Q: The target is UPF0102 protein KDL29_10530, from Bacteria.

Target sequence: MGSKDFGGLGEELAARLMESQGMEILERNLHIGKLGELDIVALDGETLVFCEVKCKHSNQELGGFHAINFGKQQQVKRLAGAFLVGFEGEFRYCRFDAVEVVVDIEGKAEPVVNQLKDAWR

Starting minibinder: QREFSVPLGADGGTVFELELTEDNTLILYIYDYDDDDEDDDDFDYPPDPDNDDEGTITVKVDKKRLRRILLVLYRLFPNPELKELIDAL

Predicted complex (target, then binder):
């Protein structure tokens, strides 16, 4: 399994989790010009949710959700700003979620999906 | 006729500016600038509002939607000028 397939698995699992929680997935891997890419954009009621997904193997050091550095947090905020100005649907709030997907290096166990809602401002 | 331009911030050479035109068009300018003093002035000029390819998001808004967008933008980019605009709506 190549590294691009690995990241795609993580995002698919995150999207399934978010849908199971009642969110409507609006975008995946959305590129906004030079600003970069939003991993998952969803609507949770009247809240636009910008979710960043980190996928790693079980043999890697688990840094948890604080591994999304400040620079990445700011980039995602800029991307969110660009998205919400052009978004034609209804919303009143936005938030930033983080999902960490840990895939068993041996393939023996199911992936573990950890979510932190409202992970940064 | 009134125009507002509220800078939202700059990071890594990318500039975010928000403009509300007198005809209730909200324009978000997103552009790069080069601080290395190149000879070509094209690097330092703002985006053309008629060109949607890069760095400009243009939307026509009513007052209710405008307030909602601005409140969320204020949470993302706290800015006293933006708060003043919101309070004036």

A: All structures and binding effects here are predictions from modelled interfaces, not measurements.

Q: Does mutating the binder's Lys64 to Arg outperform the starting design?

A: No, they are predicted to bind alike. Neither side chain at this helix position keeps hold of the target, although the binder's Asp32 now meets the target's Lys34. The starting sequence remains the working design.

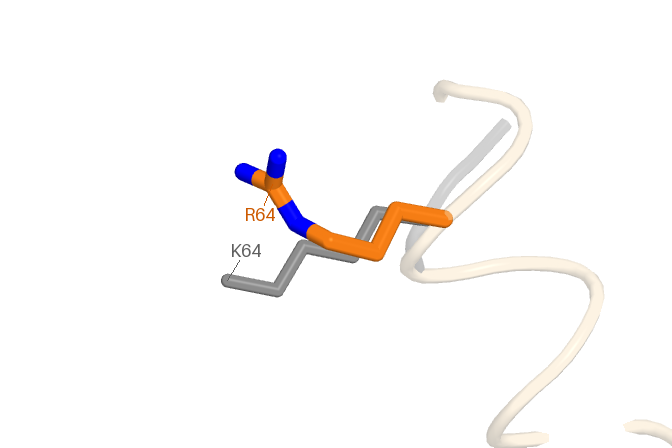
Lys64 to Arg, with no target residue near enough to draw; close-ups show old side chains gray, new ones orange and target residues blue. In every panel, a dashed line is a polar contact in that particular model; a bond that most other predictions lack is treated as absent in the text.

Q: Is Phe16 to Met, in the second strand, worth making for tighter binding?

A: Likely so: predicted binding improves, and this becomes the working design. Phe lies against the target's Leu35 and Arg78, Met only against Arg78. A flexible chain may suit Arg78's long stem better than a rigid ring, but the contacts alone don't explain the gain.

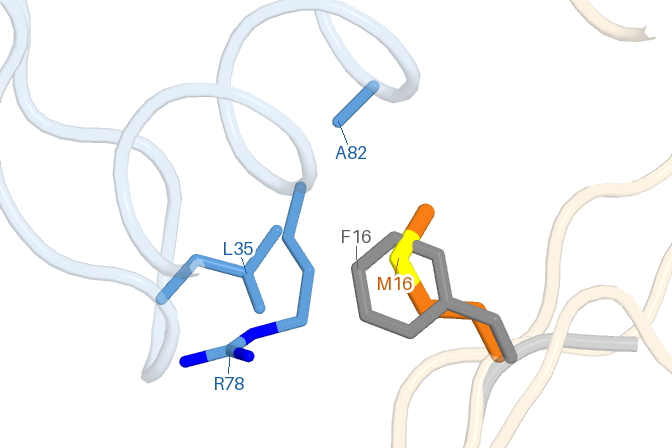
Phe16 to Met, beside the target's Leu35, Arg78 and Ala82.

Q: Do Ile57 to Val and Leu76 to Met improve or worsen binding?

A: They worsen it in the prediction and are dropped. In the fourth strand, Val57 keeps the contact with the target's Ala82 and adds Val85. In the helix, Met76 gains the target's Lys77 side chain and Leu84 but loses Phe96. Branched Leu may fit that hydrophobic patch better, though either mutation could be responsible.

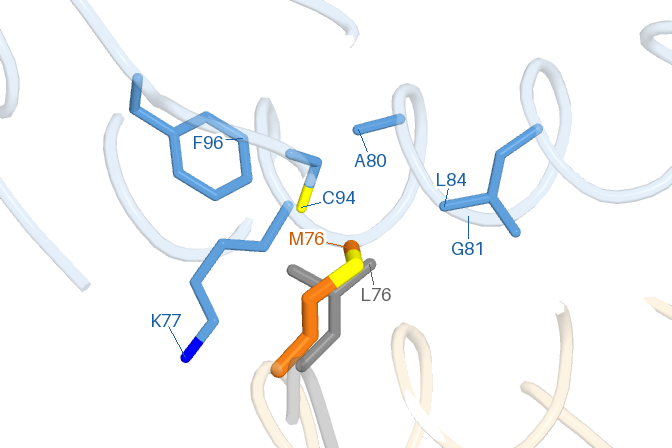
Leu76 to Met, among the target's Lys77, Ala80, Leu84, Cys94 and Phe96.

Q: Is Asp32 to Glu with Arg65 to Tyr a favourable change?

A: No, it is predicted to be strongly unfavourable and is discarded. Asp32, in the third strand, only grazes the target's Lys34, whereas Arg65, in the helix, hydrogen-bonds to the target's Phe87 backbone and rests against Glu88. The mutant has no reliable modelled placement, so its contacts can't be read.

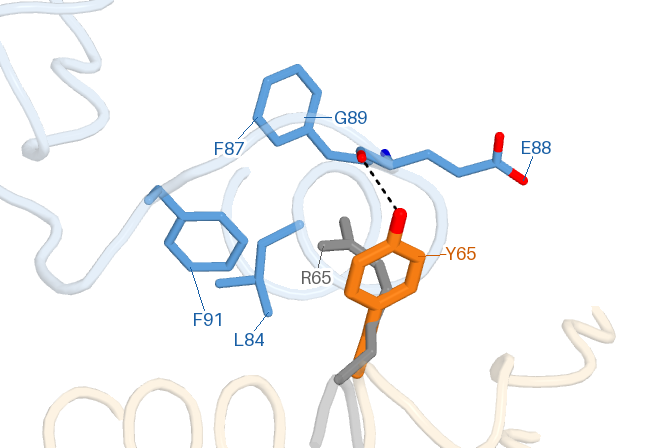
Arg65 to Tyr, near the target's Phe87, Glu88 and Gly89.

Q: Is binding diminished by Asp32 to Gln with Val59 to Gln?

A: No, predicted binding is enhanced, and both join the working design. Gln32 makes no lasting contact. In the fourth strand, Val59 simply touches the target's Val85, while Gln59 hydrogen-bonds to the backbone of Val85 and Phe87 and lies along Glu88. Its amide plausibly satisfies exposed backbone where the target's helix ends, though the two mutations aren't separated.

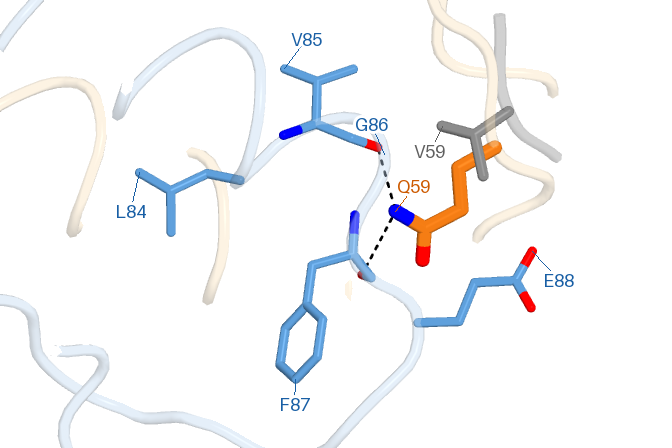
Val59 to Gln, beside the target's Val85, Phe87 and Glu88.

Q: Is Leu18 to Arg with Arg68 to Pro an improvement or a regression?

A: A large predicted regression, so neither stays. Leu18, in the second strand, brushes the target's Val85; Arg there holds nothing. Arg68 forms a salt bridge with the target's Glu90, hydrogen-bonds to the Phe91 backbone and lies against Phe91 and Arg92. Pro loses all this and may also distort the binder's helix.

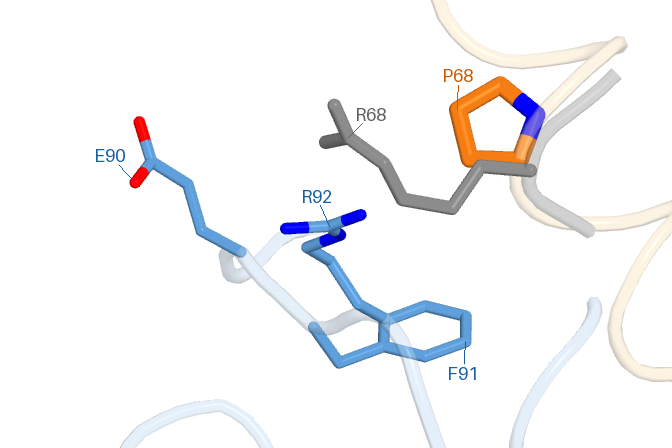
Arg68 to Pro, facing the target's Glu90, Phe91 and Arg92.

Q: Does Arg65 to Tyr alone outperform the working design?

A: No, it falls far short in the prediction and is dropped. Arg65 now hydrogen-bonds to the backbone of the target's Phe87, Glu88 and Gly89. Tyr bonds to the target's Glu90 instead, and the binder's Arg68 loses its salt bridge there. A hydroxyl apparently cannot replace arginine's fan of hydrogen-bond donors.

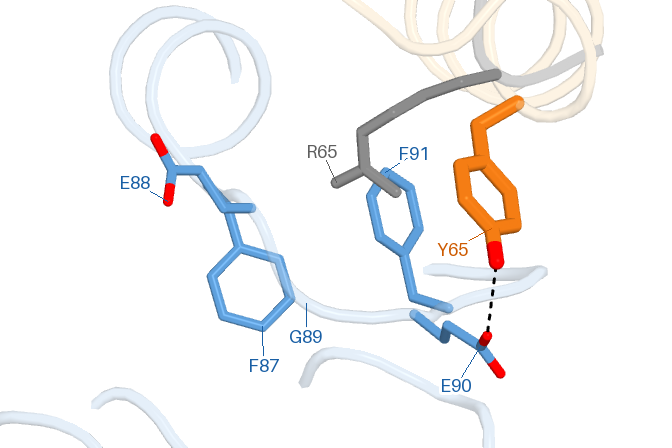
Arg65 to Tyr, against the target's loop from Phe87 to Phe91.

Q: Is Arg65 to Asp worth making?

A: No, it is expected to bind far worse, with no dependable pose, so Arg stays. Asp is short, cannot donate those backbone hydrogen bonds, and would bring negative charge toward the target's Glu88 and Glu90. Both substitutions suggest this loop favors a long, positive donor.

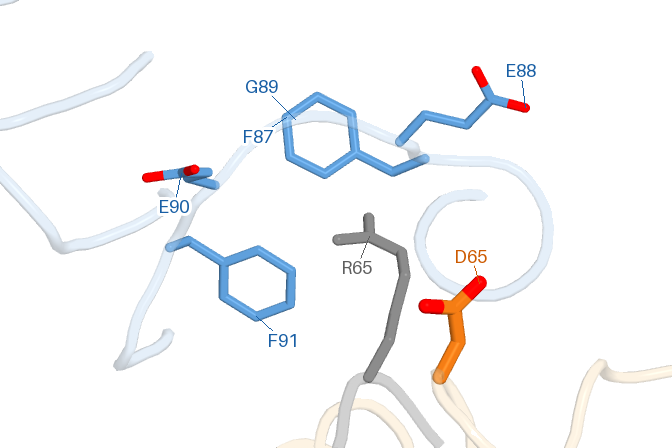
Arg65 to Asp, near the target's Phe87, Glu88, Gly89 and Glu90.

Q: Do Ile69 to Asn and Phe77 to Trp help or hurt?

A: They hurt predicted binding greatly and are discarded. Ile69, in the helix, touches the target's Phe91. Asn keeps that contact and adds hydrogen bonds to the backbone of the target's Leu84, Val85 and Phe87. Trp77, in a loop, meets the target's Lys77 and Arg78 as Phe does. Several hydrophobic contacts shift elsewhere, and burying a polar amide may cost more than its bonds repay.

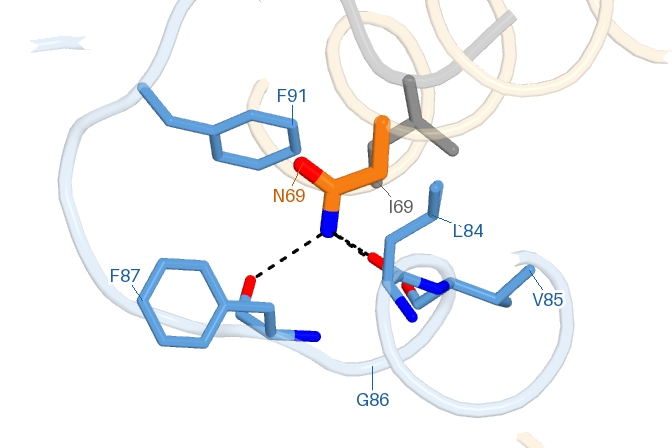
Ile69 to Asn, among the target's Leu84, Val85, Phe87 and Phe91.

Q: Is Leu73 to Tyr with Leu76 to Met favourable?

A: No, the prediction is unfavourable, and both leucines stay. Leu73, in the helix, sits against the target's Gly81; Tyr adds a hydrogen bond to that backbone and reaches Leu84 and Val85. Met76 loses the target's Ala80 and Cys94. Both designs containing Met76 fare worse, which casts suspicion on it without isolating it.

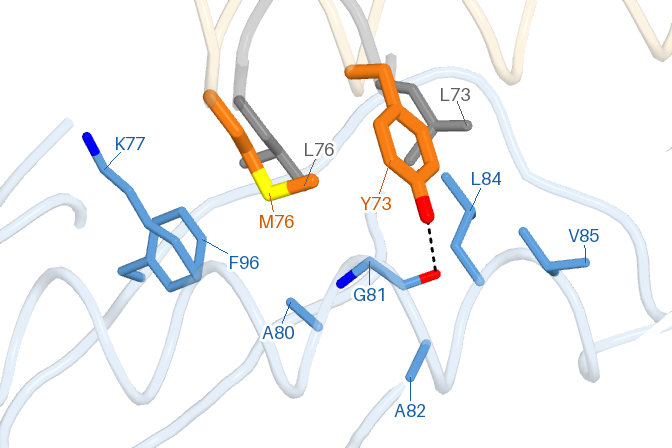
Leu73 to Tyr and Leu76 to Met, beside the target's Lys77, Gly81, Val85 and Phe96.

Q: Does Lys64 to Arg diminish binding in the current working design?

A: No, predicted binding is about the same, and Lys stays. Unlike Lys, Arg now forms a salt bridge with the target's Glu90. That may add little because the binder's Arg68 already pairs with this glutamate.

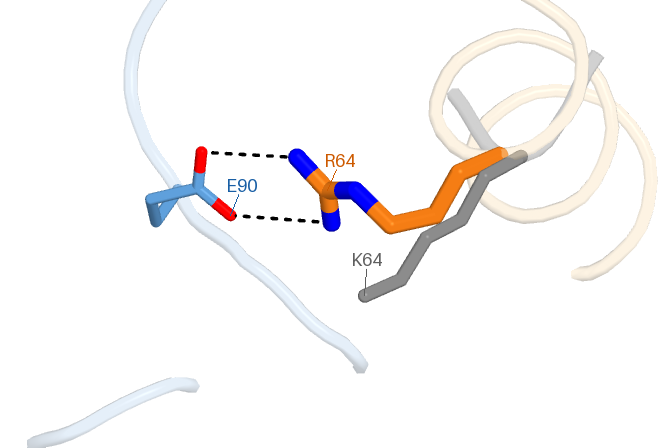
Lys64 to Arg, near the target's Glu90.

Q: Is Asp52 to Tyr with Ile57 to Val an improvement or a regression?

A: Neither; it is predicted to perform on par and isn't adopted. Loop position 52 doesn't engage the target with either residue. Ile57 now touches the target's Ala82 and Val85, while the shorter Val reaches only Val85, at no evident cost in this pairing.

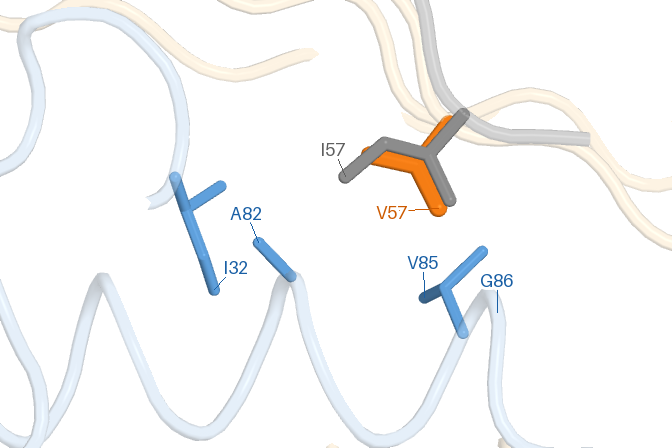
Ile57 to Val, beside the target's Ile32, Ala82 and Val85.

Q: Does Leu18 to Ile with Ile57 to Val outperform the working design?

A: No, it underperforms in the prediction and is dropped. Ile18 loses Leu's faint touch on the target's Val85, Val57 again misses Ala82, and the binder's Gln59 slips off the target's Glu88. Since Val57 was tolerated with Tyr52, Ile18 or the combination may be responsible.

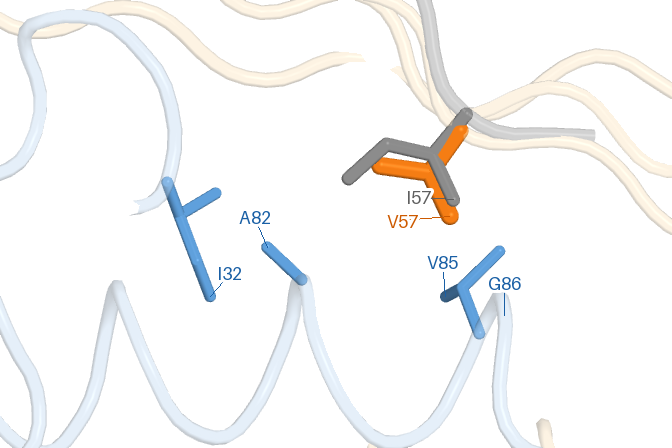
Ile57 to Val, facing the target's Ala82, Val85 and Gly86.

Q: Is Leu18 to Lys with Ile57 to Phe worth making?

A: No, it is expected to bind far worse and is discarded. No trustworthy pose emerges. Both original side chains face the target's Val85, so a charge beside this hydrophobic surface, or a ring too bulky for it, could be the cause.

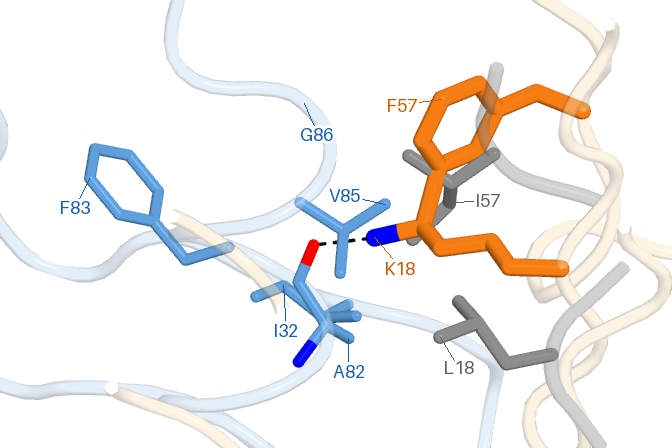
Leu18 to Lys and Ile57 to Phe, near the target's Ala82, Phe83 and Val85.

Q: Does Gly55 to Tyr improve or worsen binding?

A: Neither; it is predicted to be neutral, so Gly stays. Gly55, in the fourth strand, holds nothing, while Tyr leans on the target's Gly33 and hydrogen-bonds to the Lys34 backbone. These contacts may be too peripheral to matter.

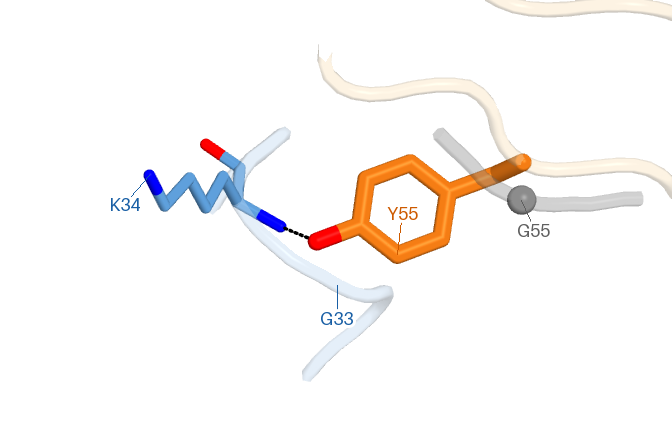
Gly55 to Tyr, beside the target's Gly33 and Lys34.

Q: Is Gln59 to His favourable?

A: No, it is strongly unfavourable in the prediction, and Gln stays. His keeps the hydrogen bond to the target's Val85 backbone and touches Gly86 and Glu88, but loses the bond to Phe87. The rigid ring seemingly cannot bridge both backbone sites as the flexible amide does.

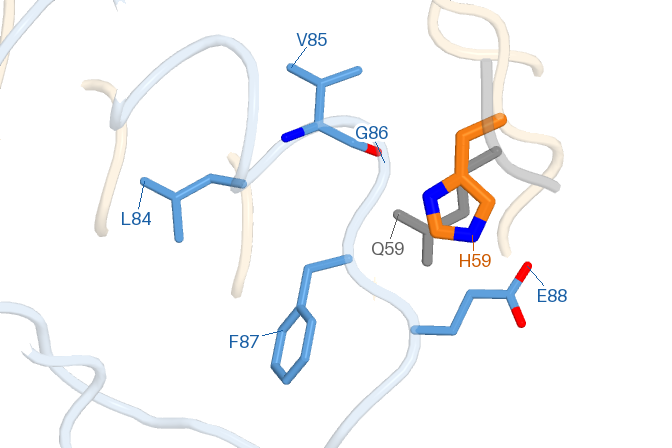
Gln59 to His, against the target's Val85, Gly86, Phe87 and Glu88.

Q: Is binding diminished by Ile57 to Val with Thr58 to Val?

A: Yes, predicted binding falls, and neither is kept. Val57 again misses the target's Ala82, and its neighbour Val58 loses Thr's glancing contact with Val85. The binder's Arg68 also stops resting against the target's Phe91. Small losses may add up here.

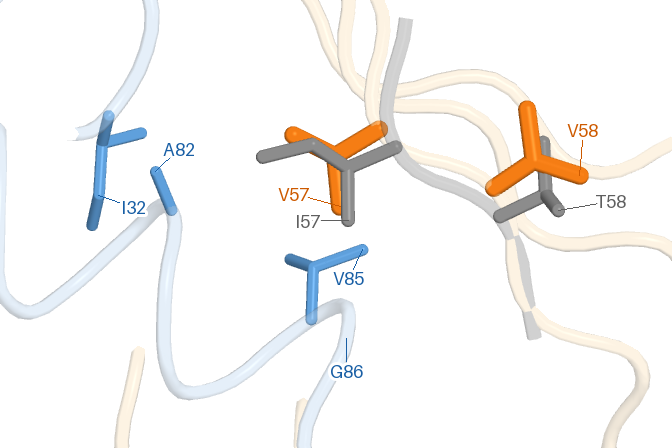
Ile57 to Val and Thr58 to Val, near the target's Ala82, Val85 and Gly86.

Q: Is Asp53 to Thr an improvement or a regression?

A: Neither; predicted binding is on par, and Asp stays. This loop residue only skims the target's Lys34 and Thr makes no lasting contact, so there seems little to lose.

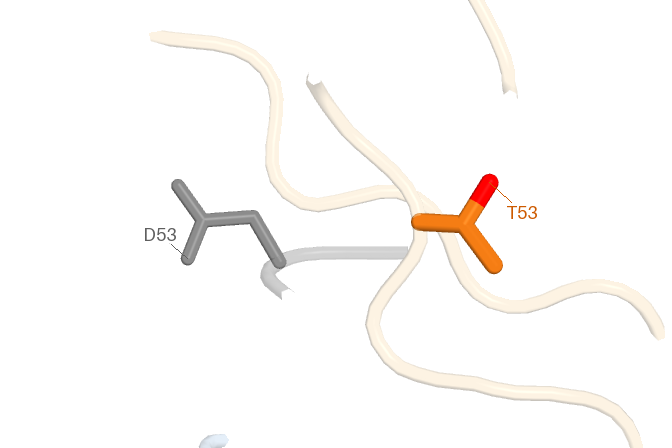
Asp53 to Thr, with the old binder laid onto the new pose and no target residue near enough to draw.

Q: Which design is best overall?

A: The one carrying Phe16 to Met, Asp32 to Gln and Val59 to Gln. It is predicted to bind far better than the start, with a confidently modelled interface.

Final sequence: QREFSVPLGADGGTVMELELTEDNTLILYIYQYDDDDEDDDDFDYPPDPDNDDEGTITQKVDKKRLRRILLVLYRLFPNPELKELIDAL

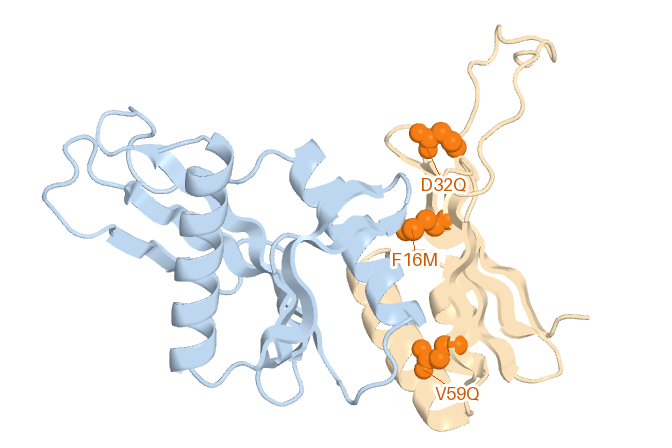
The final complex, with the target pale blue, the binder pale orange and side chains that differ from the start as orange spheres.

Q: What does this target want from a binder?

A: The predictions favor hydrogen-bond donors along the target's backbone from Val85 to Phe91: the binder's Gln59, Arg65 and Arg68, the last also pairing with the target's Glu90. Beside them, they favor aliphatic side chains at binder positions 28, 57, 69, 72, 73 and 76, covering the target's Ala80 to Val85, Phe91, Cys94 and Phe96. The target's Arg78 is met by the binder's flexible Met16 and acidic Asp11.

They disfavor Tyr or Asp at binder position 65 and His at 59. From paired mutations, with less certainty, they also disfavor Pro68, charge at 18, Asn69, Met76 and an aromatic ring at 57. Extra contacts from positions 55 and 64 bring no clear predicted gain.